Minibinder mutations against a bacterial YCII-related domain-containing protein

Target sequence, possibly a single domain of the protein: MSTVYIVILTYIKPLEEIDAAIPAHVEWLKKGYSEGIFLASGRRIPRNGGVILAKCESFASLEERLREDPFQVLKLATAEIIPFEPSMKTELLDSVF

Starting minibinder, 90 residues: SNNDSAEDIAELIEYIEEARELARGDKEARKYIKIFKKYAKKAKSPKTAFLLAKLALQLVEESDDKKVVKKAKKLRKKVKKLAKKIKARQ

Predicted complex (target, then binder):
């Protein structure tokens, strides 16, 4: 029933400032993982931001969650949310979405 | 020198703790400032400690309490003054 989302984070501050905030950002991520909302996340290549794969009840719910991200609170990154419905996937992901 | 770096880091860590005290009543800000303090200690780098102090004060300056914001801005001036000294040594 939950839609799958790609969250694209784009850094808007120097990497030194991003790096300093990463521990707080990771604590925020851990809460999302523990609640079953975040499925995977990682750095973009080249390193200009990050990507989060999320399964969430609604776009609005995910927006509220993202507002608490230290990267958003401290204005270090922008976030774009792309909802999609997985119509094709490997069988390994049947238990996930 | 290395002794100057350790003293600078210790001073910046004190400023991060002052920011945490100013954030009384803001659970989320205090949580992140505690994390910033932990990492300032681990990094053993004046530049990293400065960035963490800057971020801690930015969180406090988001407060709705004007007295807290005013105190945070005074503390930011101290952090900026020390940062200039640190940068001059590098």
């Amino acid at each position: 029933m939950s839609t799958v989302y790609i969250v694209i984070l784009t850094y808007i501050k120097p990497l030194e400032e991003i790096d300093a905030a990463i521990p707080a950002h990771v604590e925020w991520l851990k809460k999302g993982y523990s609640e079953g909302i975040f499925l995977a996340s990682g750095r973009r290549i080249p390193r200009n931001g990050g990507v989060i794969l999320a399964k969430c009840e609604s776009f609005a719910s995910l927006e509220e969650r993202l507002r608490e991200d230290p990267f958003q609170v401290l204005k270090l990154a922008t976030a774009e949310i792309i909802p999609f419905e997985p119509s094709m996937k490997t069988e390994l992901l049947d238990s996930v979405f | 020198s290395n002794n100057d770096s350790a003293e600078d880091i210790a001073e910046l860590i004190e400023y991060i703790e002052e920011a945490r005290e100013l954030a009384r009543g803001d659970k989320e800000a205090r949580k992140y400032i505690k994390i910033f303090k932990k990492y300032a200690k681990k990094a053993k780098s004046p530049k990293t400690a400065f960035l963490l102090a800057k971020l801690a004060l930015q969180l406090v300056e988001e407060s709705d309490d004007k007295k807290v914001v005013k105190k945070a801005k005074k503390l930011r001036k101290k952090v900026k003054k020390l940062a200039k000294k640190i940068k001059a040594r590098q």

The site spans two stretches of the target. In one, Ala20, Ala21, Pro23 and Ala24 form a low nonpolar surface flanked by Glu16, Glu17 and Glu27. In the other, nonpolar Pro70, Val73, Leu74 and Leu76 lie near charged Arg67, Glu68 and Lys75. The binder meets this mostly helical site with its helices 2 and 3.

None of these binders has been made or assayed; structures and outcomes alike are computed. Each design is compared with the parent sequence, the best so far, which changes only when a mutation is said to be kept.

1. Tyr32Phe/Ile35Met alters binder helix 2, where Tyr32 rests against target Ala24 and Pro70, and Ile35 against target Pro23, Ala24 and Glu27. The predicted affinity of this variant, set against the parent sequence, comes out behind. It has no dependable placement on the target. Losing the tyrosine hydroxyl or the isoleucine's branched shape could be responsible, but the effects cannot be separated.

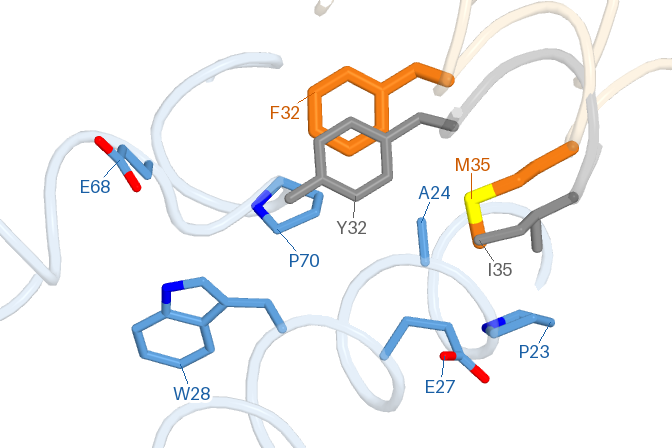
Tyr32Phe/Ile35Met, with old side chains in gray, new ones in orange, and target Pro23, Ala24, Glu27, Trp28, Glu68 and Pro70 in blue. In every panel, a dashed line is a polar contact in that particular model; the discussion ignores those that don't recur across predictions.

2. Ile35Val/Phe36Met shortens the same isoleucine and replaces its neighbor Phe36, which touches target Ala24. There is reason to expect that the pair makes binding weaker. The bound arrangement is uncertain. Both side chains shrink, which may leave the surface around target Ala24 less well covered.

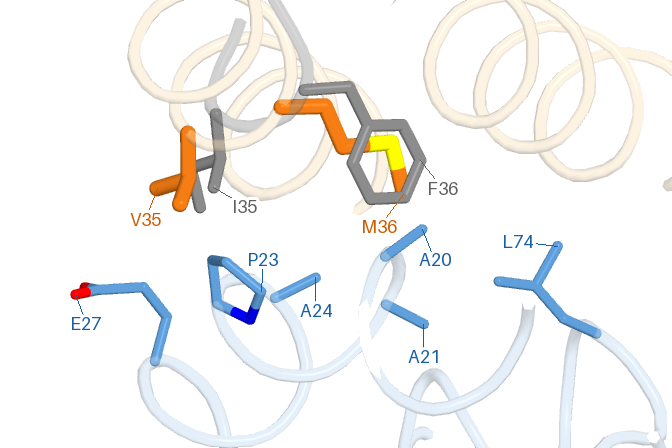
Ile35Val/Phe36Met near target Ala20, Ala21, Pro23, Ala24, Glu27 and Leu74.

3. Phe36Trp enlarges the binder ring that lies against target Ala24. In the prediction, this mutant looks like a large step backward. No reliable complex emerges. A plausible reason is that the rigid indole is too bulky to let the helices approach closely.

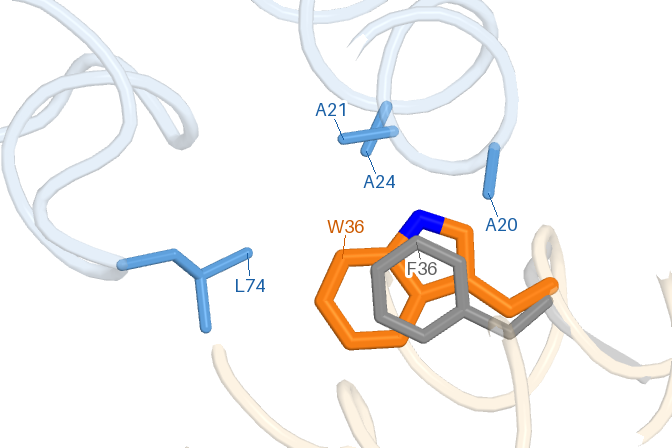
Phe36Trp laid onto the parent's pose, with target Ala20, Ala21, Ala24 and Leu74.

4. Leu55Met changes a helix 3 residue that contacts target Glu17, Ala20, Ala21 and Leu74. In silico, it should raise affinity for the target, and it is kept. Met55 has the same partners, so the contacts alone do not explain the gain. Its longer, unbranched chain may settle more comfortably between the two stretches of the site.

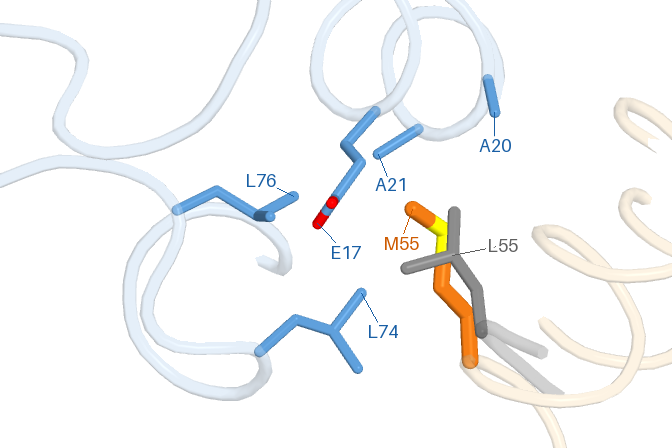
Leu55Met among target Glu17, Ala20, Ala21, Leu74 and Leu76.

5. Consider Leu51Glu, which puts an acid on helix 3 where leucine leans against target Glu16. It is predicted to worsen binding greatly, and the binder finds no convincing position. The carboxylate probably gives up nonpolar contact while being repelled by target Glu16 and Glu17.

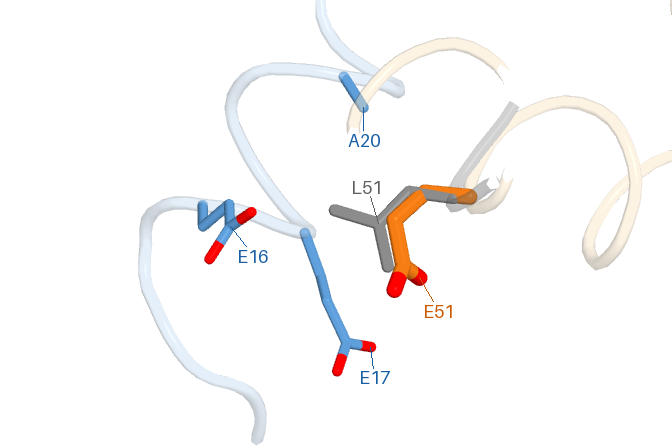
Leu51Glu beside target Glu16, Glu17 and Ala20.

6. Leu51Arg replaces that same leucine, next to target Glu16, with a positive side chain. Its computed affinity comes out far behind that of the parent sequence, again without a trustworthy pose. Since both charges fare badly, position 51 probably needs nonpolar packing, despite the acids nearby.

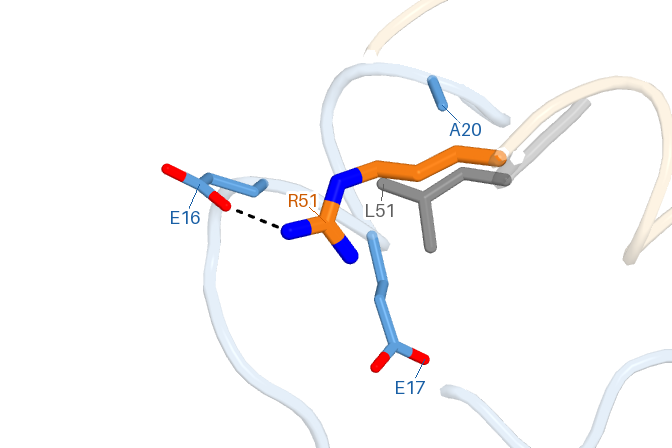
Leu51Arg beside target Glu16, Glu17 and Ala20.

7. Phe36Ile exchanges the binder ring at target Ala24 for a smaller aliphatic group. There is reason to expect much weaker binding. The docking is too uncertain to assign contacts. Isoleucine branches right next to the backbone, a shape that may suit neither this space nor the helix.

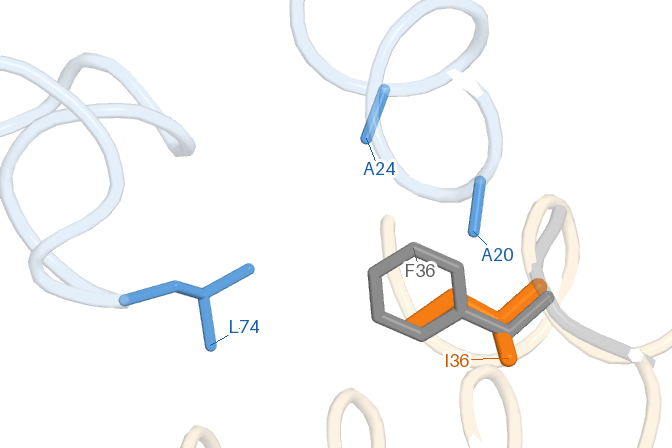
Phe36Ile laid onto the parent's pose, with target Ala20, Ala24 and Leu74.

8. Lys31Met removes a charge from a helix 2 residue that only grazes target Glu27. As modelled, the mutant looks like a wash. Binder Met31 just brushes the target's own Lys31, and binder Glu28 comes to touch target Glu68. Position 31 seems too peripheral to matter much.

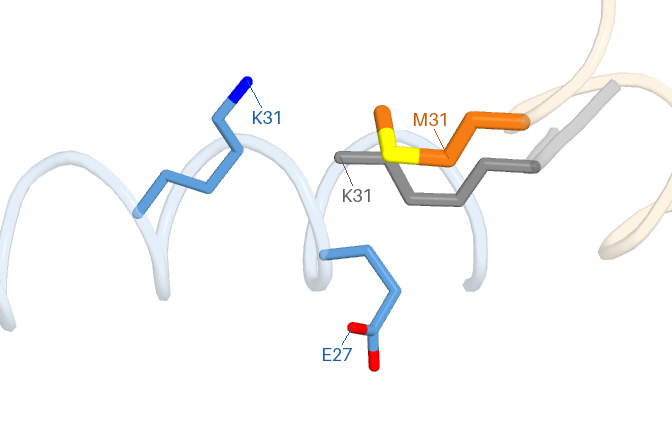
Binder Lys31Met with Glu27 and Lys31 of the target.

9. Ile35Phe/Tyr39Phe changes two helix 2 residues that meet target Pro23, with Ile35 also reaching target Ala24 and Glu27. In silico, the pair should lower affinity sharply. No clear binding mode is found. A ring at 35 may crowd the target helix, or the hydroxyl at 39 may be missed; this design cannot tell which.

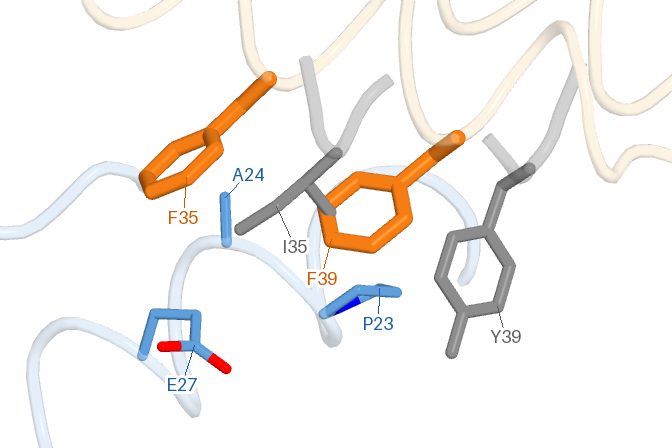
Ile35Phe/Tyr39Phe facing target Pro23, Ala24 and Glu27.

10. Consider Leu12Phe/Phe36Leu, where binder Leu12 on helix 1 has no persistent contact with the target and Phe36 lies against target Ala24. The pair is predicted to improve binding greatly, and both mutations are kept. Phe12 still has no lasting target partner, while Leu36 meets target Leu74. Helix 2 contacts shift: Tyr32 trades target Pro70 for Val73, Lys38 forms a salt bridge with target Glu27, Tyr39 gains target Ala24, and Ile35 leaves target Pro23 and Glu27. Leucine, compact and branched farther out than isoleucine, may let the helix seat better, but Phe12 could also contribute through the binder's fold.

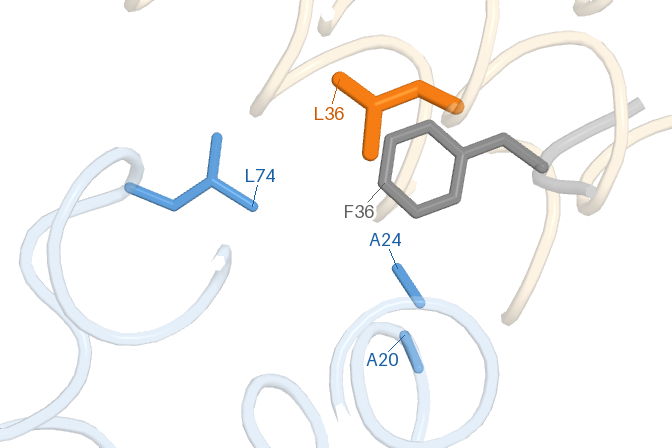
Phe36Leu with target Ala20, Ala24 and Leu74.

11. Glu28Lys reverses the charge of a helix 2 residue with no consistent target contact in the parent sequence. The variant's predicted affinity comes out ahead, and the mutation is kept. Lys28 forms a salt bridge with target Glu68, and binder Tyr32 regains target Pro70. The likely benefit is that an attraction replaces a repulsion at the rim of the site.

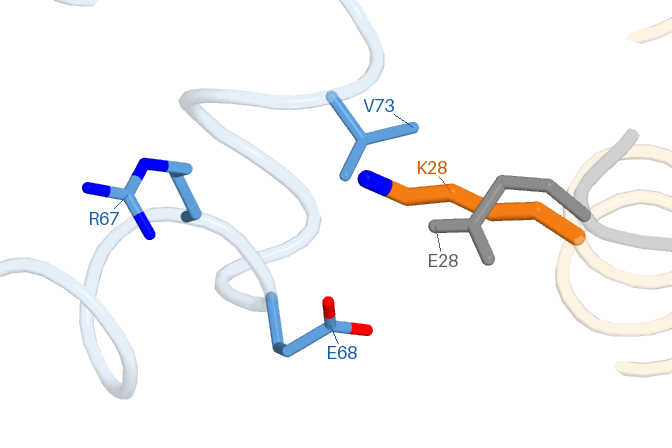
Glu28Lys near target Arg67, Glu68 and Val73.

12. Tyr32Arg replaces a binder tyrosine that now hydrogen-bonds to the backbone and side chain of target Glu68 and nestles against Glu68, Pro70 and Val73. There is reason to expect far weaker binding. The binder adopts a different pose, with Arg32 against target Asp19 and Ala20. Positive charge apparently cannot stand in for a ring that combines nonpolar contact with a well-placed hydroxyl.

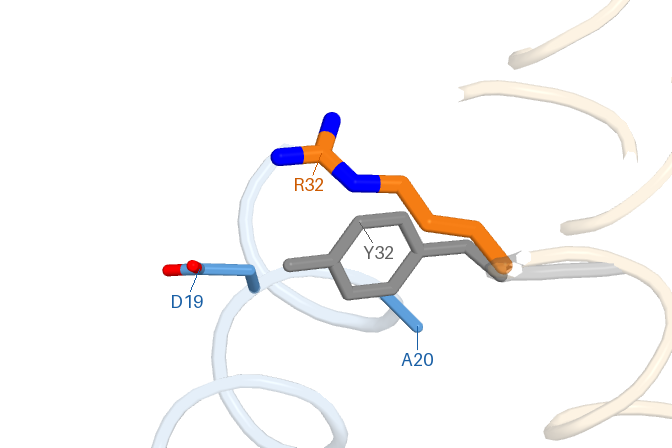
Tyr32Arg with target Asp19 and Ala20, the parent binder laid onto the new pose.

13. Lys47Arg changes the helix 3 residue that forms a salt bridge with target Glu16. In the prediction, this mutant looks no better or worse than the parent sequence. Arg47 makes the same bridge, suggesting that either positive group serves.

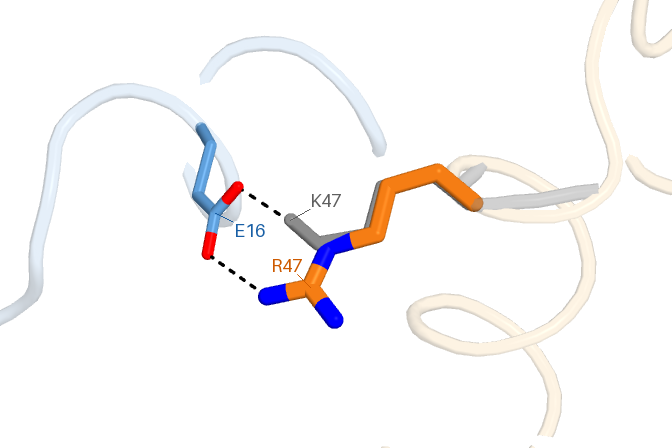
Lys47Arg opposite target Glu16.

14. Lys31His/Leu51Ile alters binder Lys31, which by now pairs with target Glu68, and Leu51, which covers target Glu16, Glu17 and Ala20. In silico, the pair should not appreciably alter affinity. His31 holds no regular target contact, while Ile51 retains the leucine's partners. Unless opposing effects cancel, the bridge from 31 is dispensable and 51 accepts another nonpolar residue of the same size.

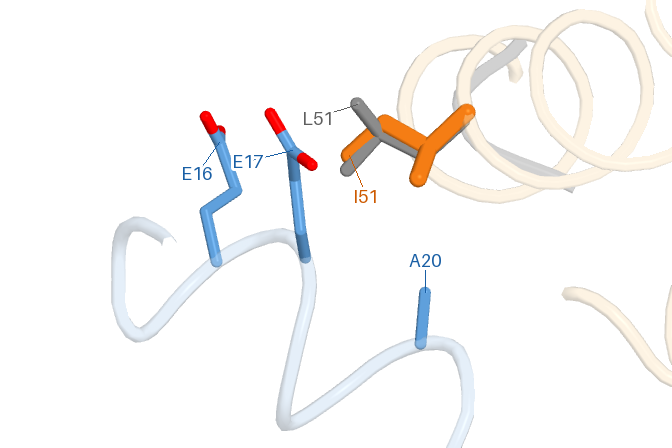
Leu51Ile with target Glu16, Glu17 and Ala20.

15. Consider Tyr32Asp, which puts a short acid where the binder's tyrosine engages target Glu68, Pro70 and Val73. It is expected to worsen binding severely, and the complex is left poorly defined. Aspartate probably cannot cover the nonpolar patch and may repel target Glu68. As with arginine, the ring and its hydroxyl are gone.

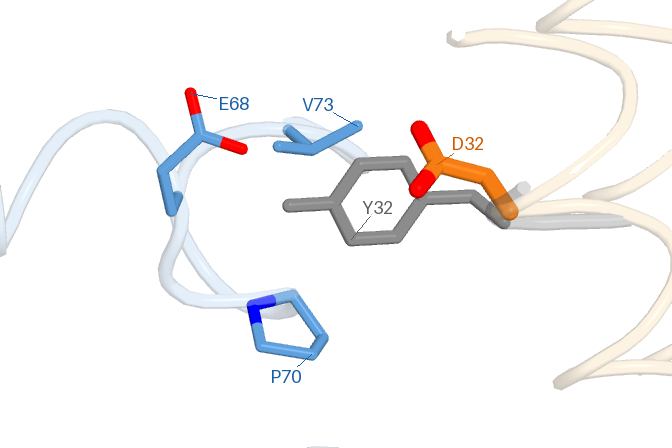
Tyr32Asp laid onto the parent's pose, with target Glu68, Pro70 and Val73.

16. Tyr39Leu/Gln58Met affects both contact helices: Tyr39 lies over target Pro23 and Ala24, and Gln58 hydrogen-bonds to the backbone of target Leu74. The computed affinity comes out behind that of the parent sequence. Leu39 touches only Pro23, and Met58 contacts Leu74 without the hydrogen bond. Binder Ile35 also loses target Ala24, and Lys38 its bridge to target Glu27. Reduced coverage by helix 2, the missing hydrogen bond, or both could account for the decline.

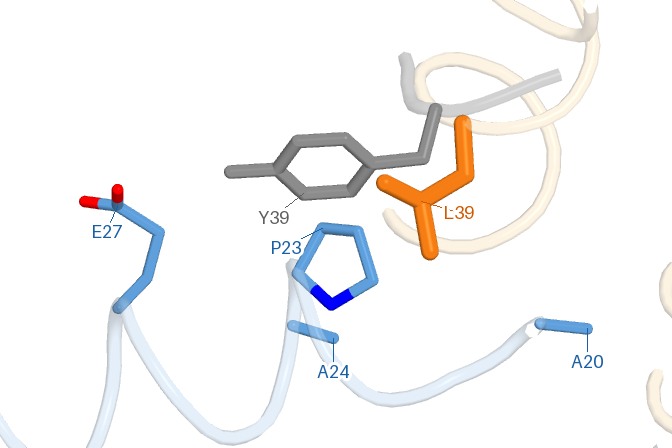
Tyr39Leu near target Ala20, Pro23, Ala24 and Glu27.

17. Glu62Ile removes the helix 3 acid that forms a salt bridge with target Lys75. There is reason to expect that it makes binding much weaker. Ile62 scarcely reaches Lys75, binder Gln58 loses its hydrogen bond to target Leu74, and Leu51 parts from target Glu17. The salt bridge probably helps hold helix 3 in place.

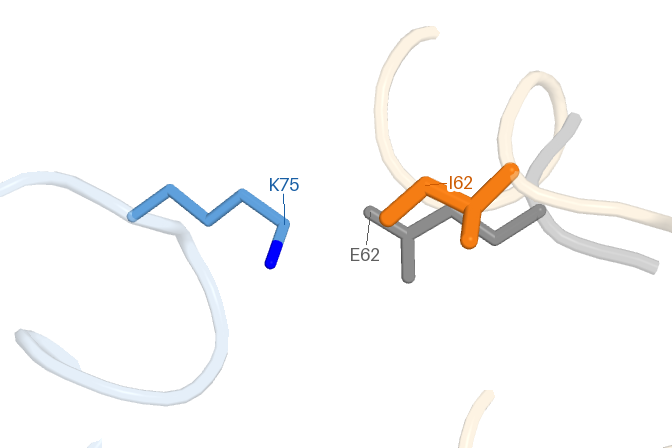
Glu62Ile beside target Lys75.

The best design overall is design 11, which carries Leu12Phe/Glu28Lys/Phe36Leu/Leu55Met. It is predicted to bind far better than the starting minibinder, and its interface is modelled with confidence.

Final sequence: SNNDSAEDIAEFIEYIEEARELARGDKKARKYIKILKKYAKKAKSPKTAFLLAKMALQLVEESDDKKVVKKAKKLRKKVKKLAKKIKARQ

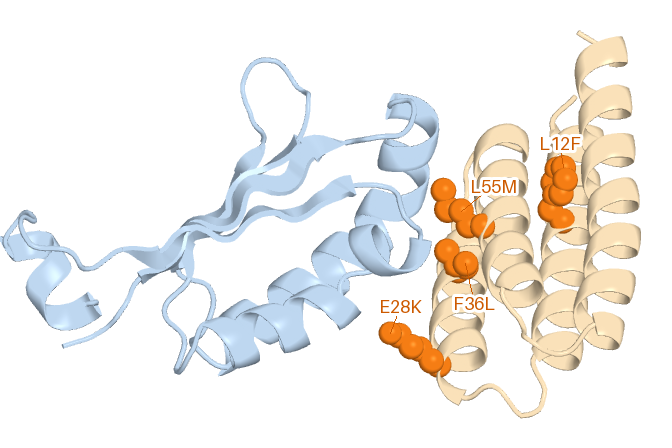
The whole final complex, with the target in pale blue, the binder in pale orange and side chains that differ from the start as orange spheres.

Against this target, the predictions favor a center of medium-sized nonpolar side chains. Binder Met55 spans target Glu17, Ala21, Leu74 and Leu76, while Leu36 and Leu59 meet target Leu74. Binder Leu52 and a leucine or isoleucine at 51 cover target Ala20, and Ile35 covers target Ala24. The support for Leu36 comes only in combination with Phe12.

Around that center, they favor tyrosine at binder position 32, with its ring against target Pro70 and Val73 and its hydroxyl at Glu68. Tyr39 over target Pro23 and Ala24 and Gln58 at the backbone of target Leu74 also seem worth retaining, though neither is changed alone. At the rim they favor complementary charges: binder Glu62 for target Lys75, Lys28 for Glu68, and lysine or arginine at 47 for Glu16. Binder Lys38 also pairs with target Glu27, while position 31 appears tolerant.

The predictions disfavor charge at binder positions 32 and 51, tryptophan or isoleucine at 36, and trading the acid at 62 for a nonpolar group. Replacing Ile35 also calls for caution, although every design that does so carries a second mutation.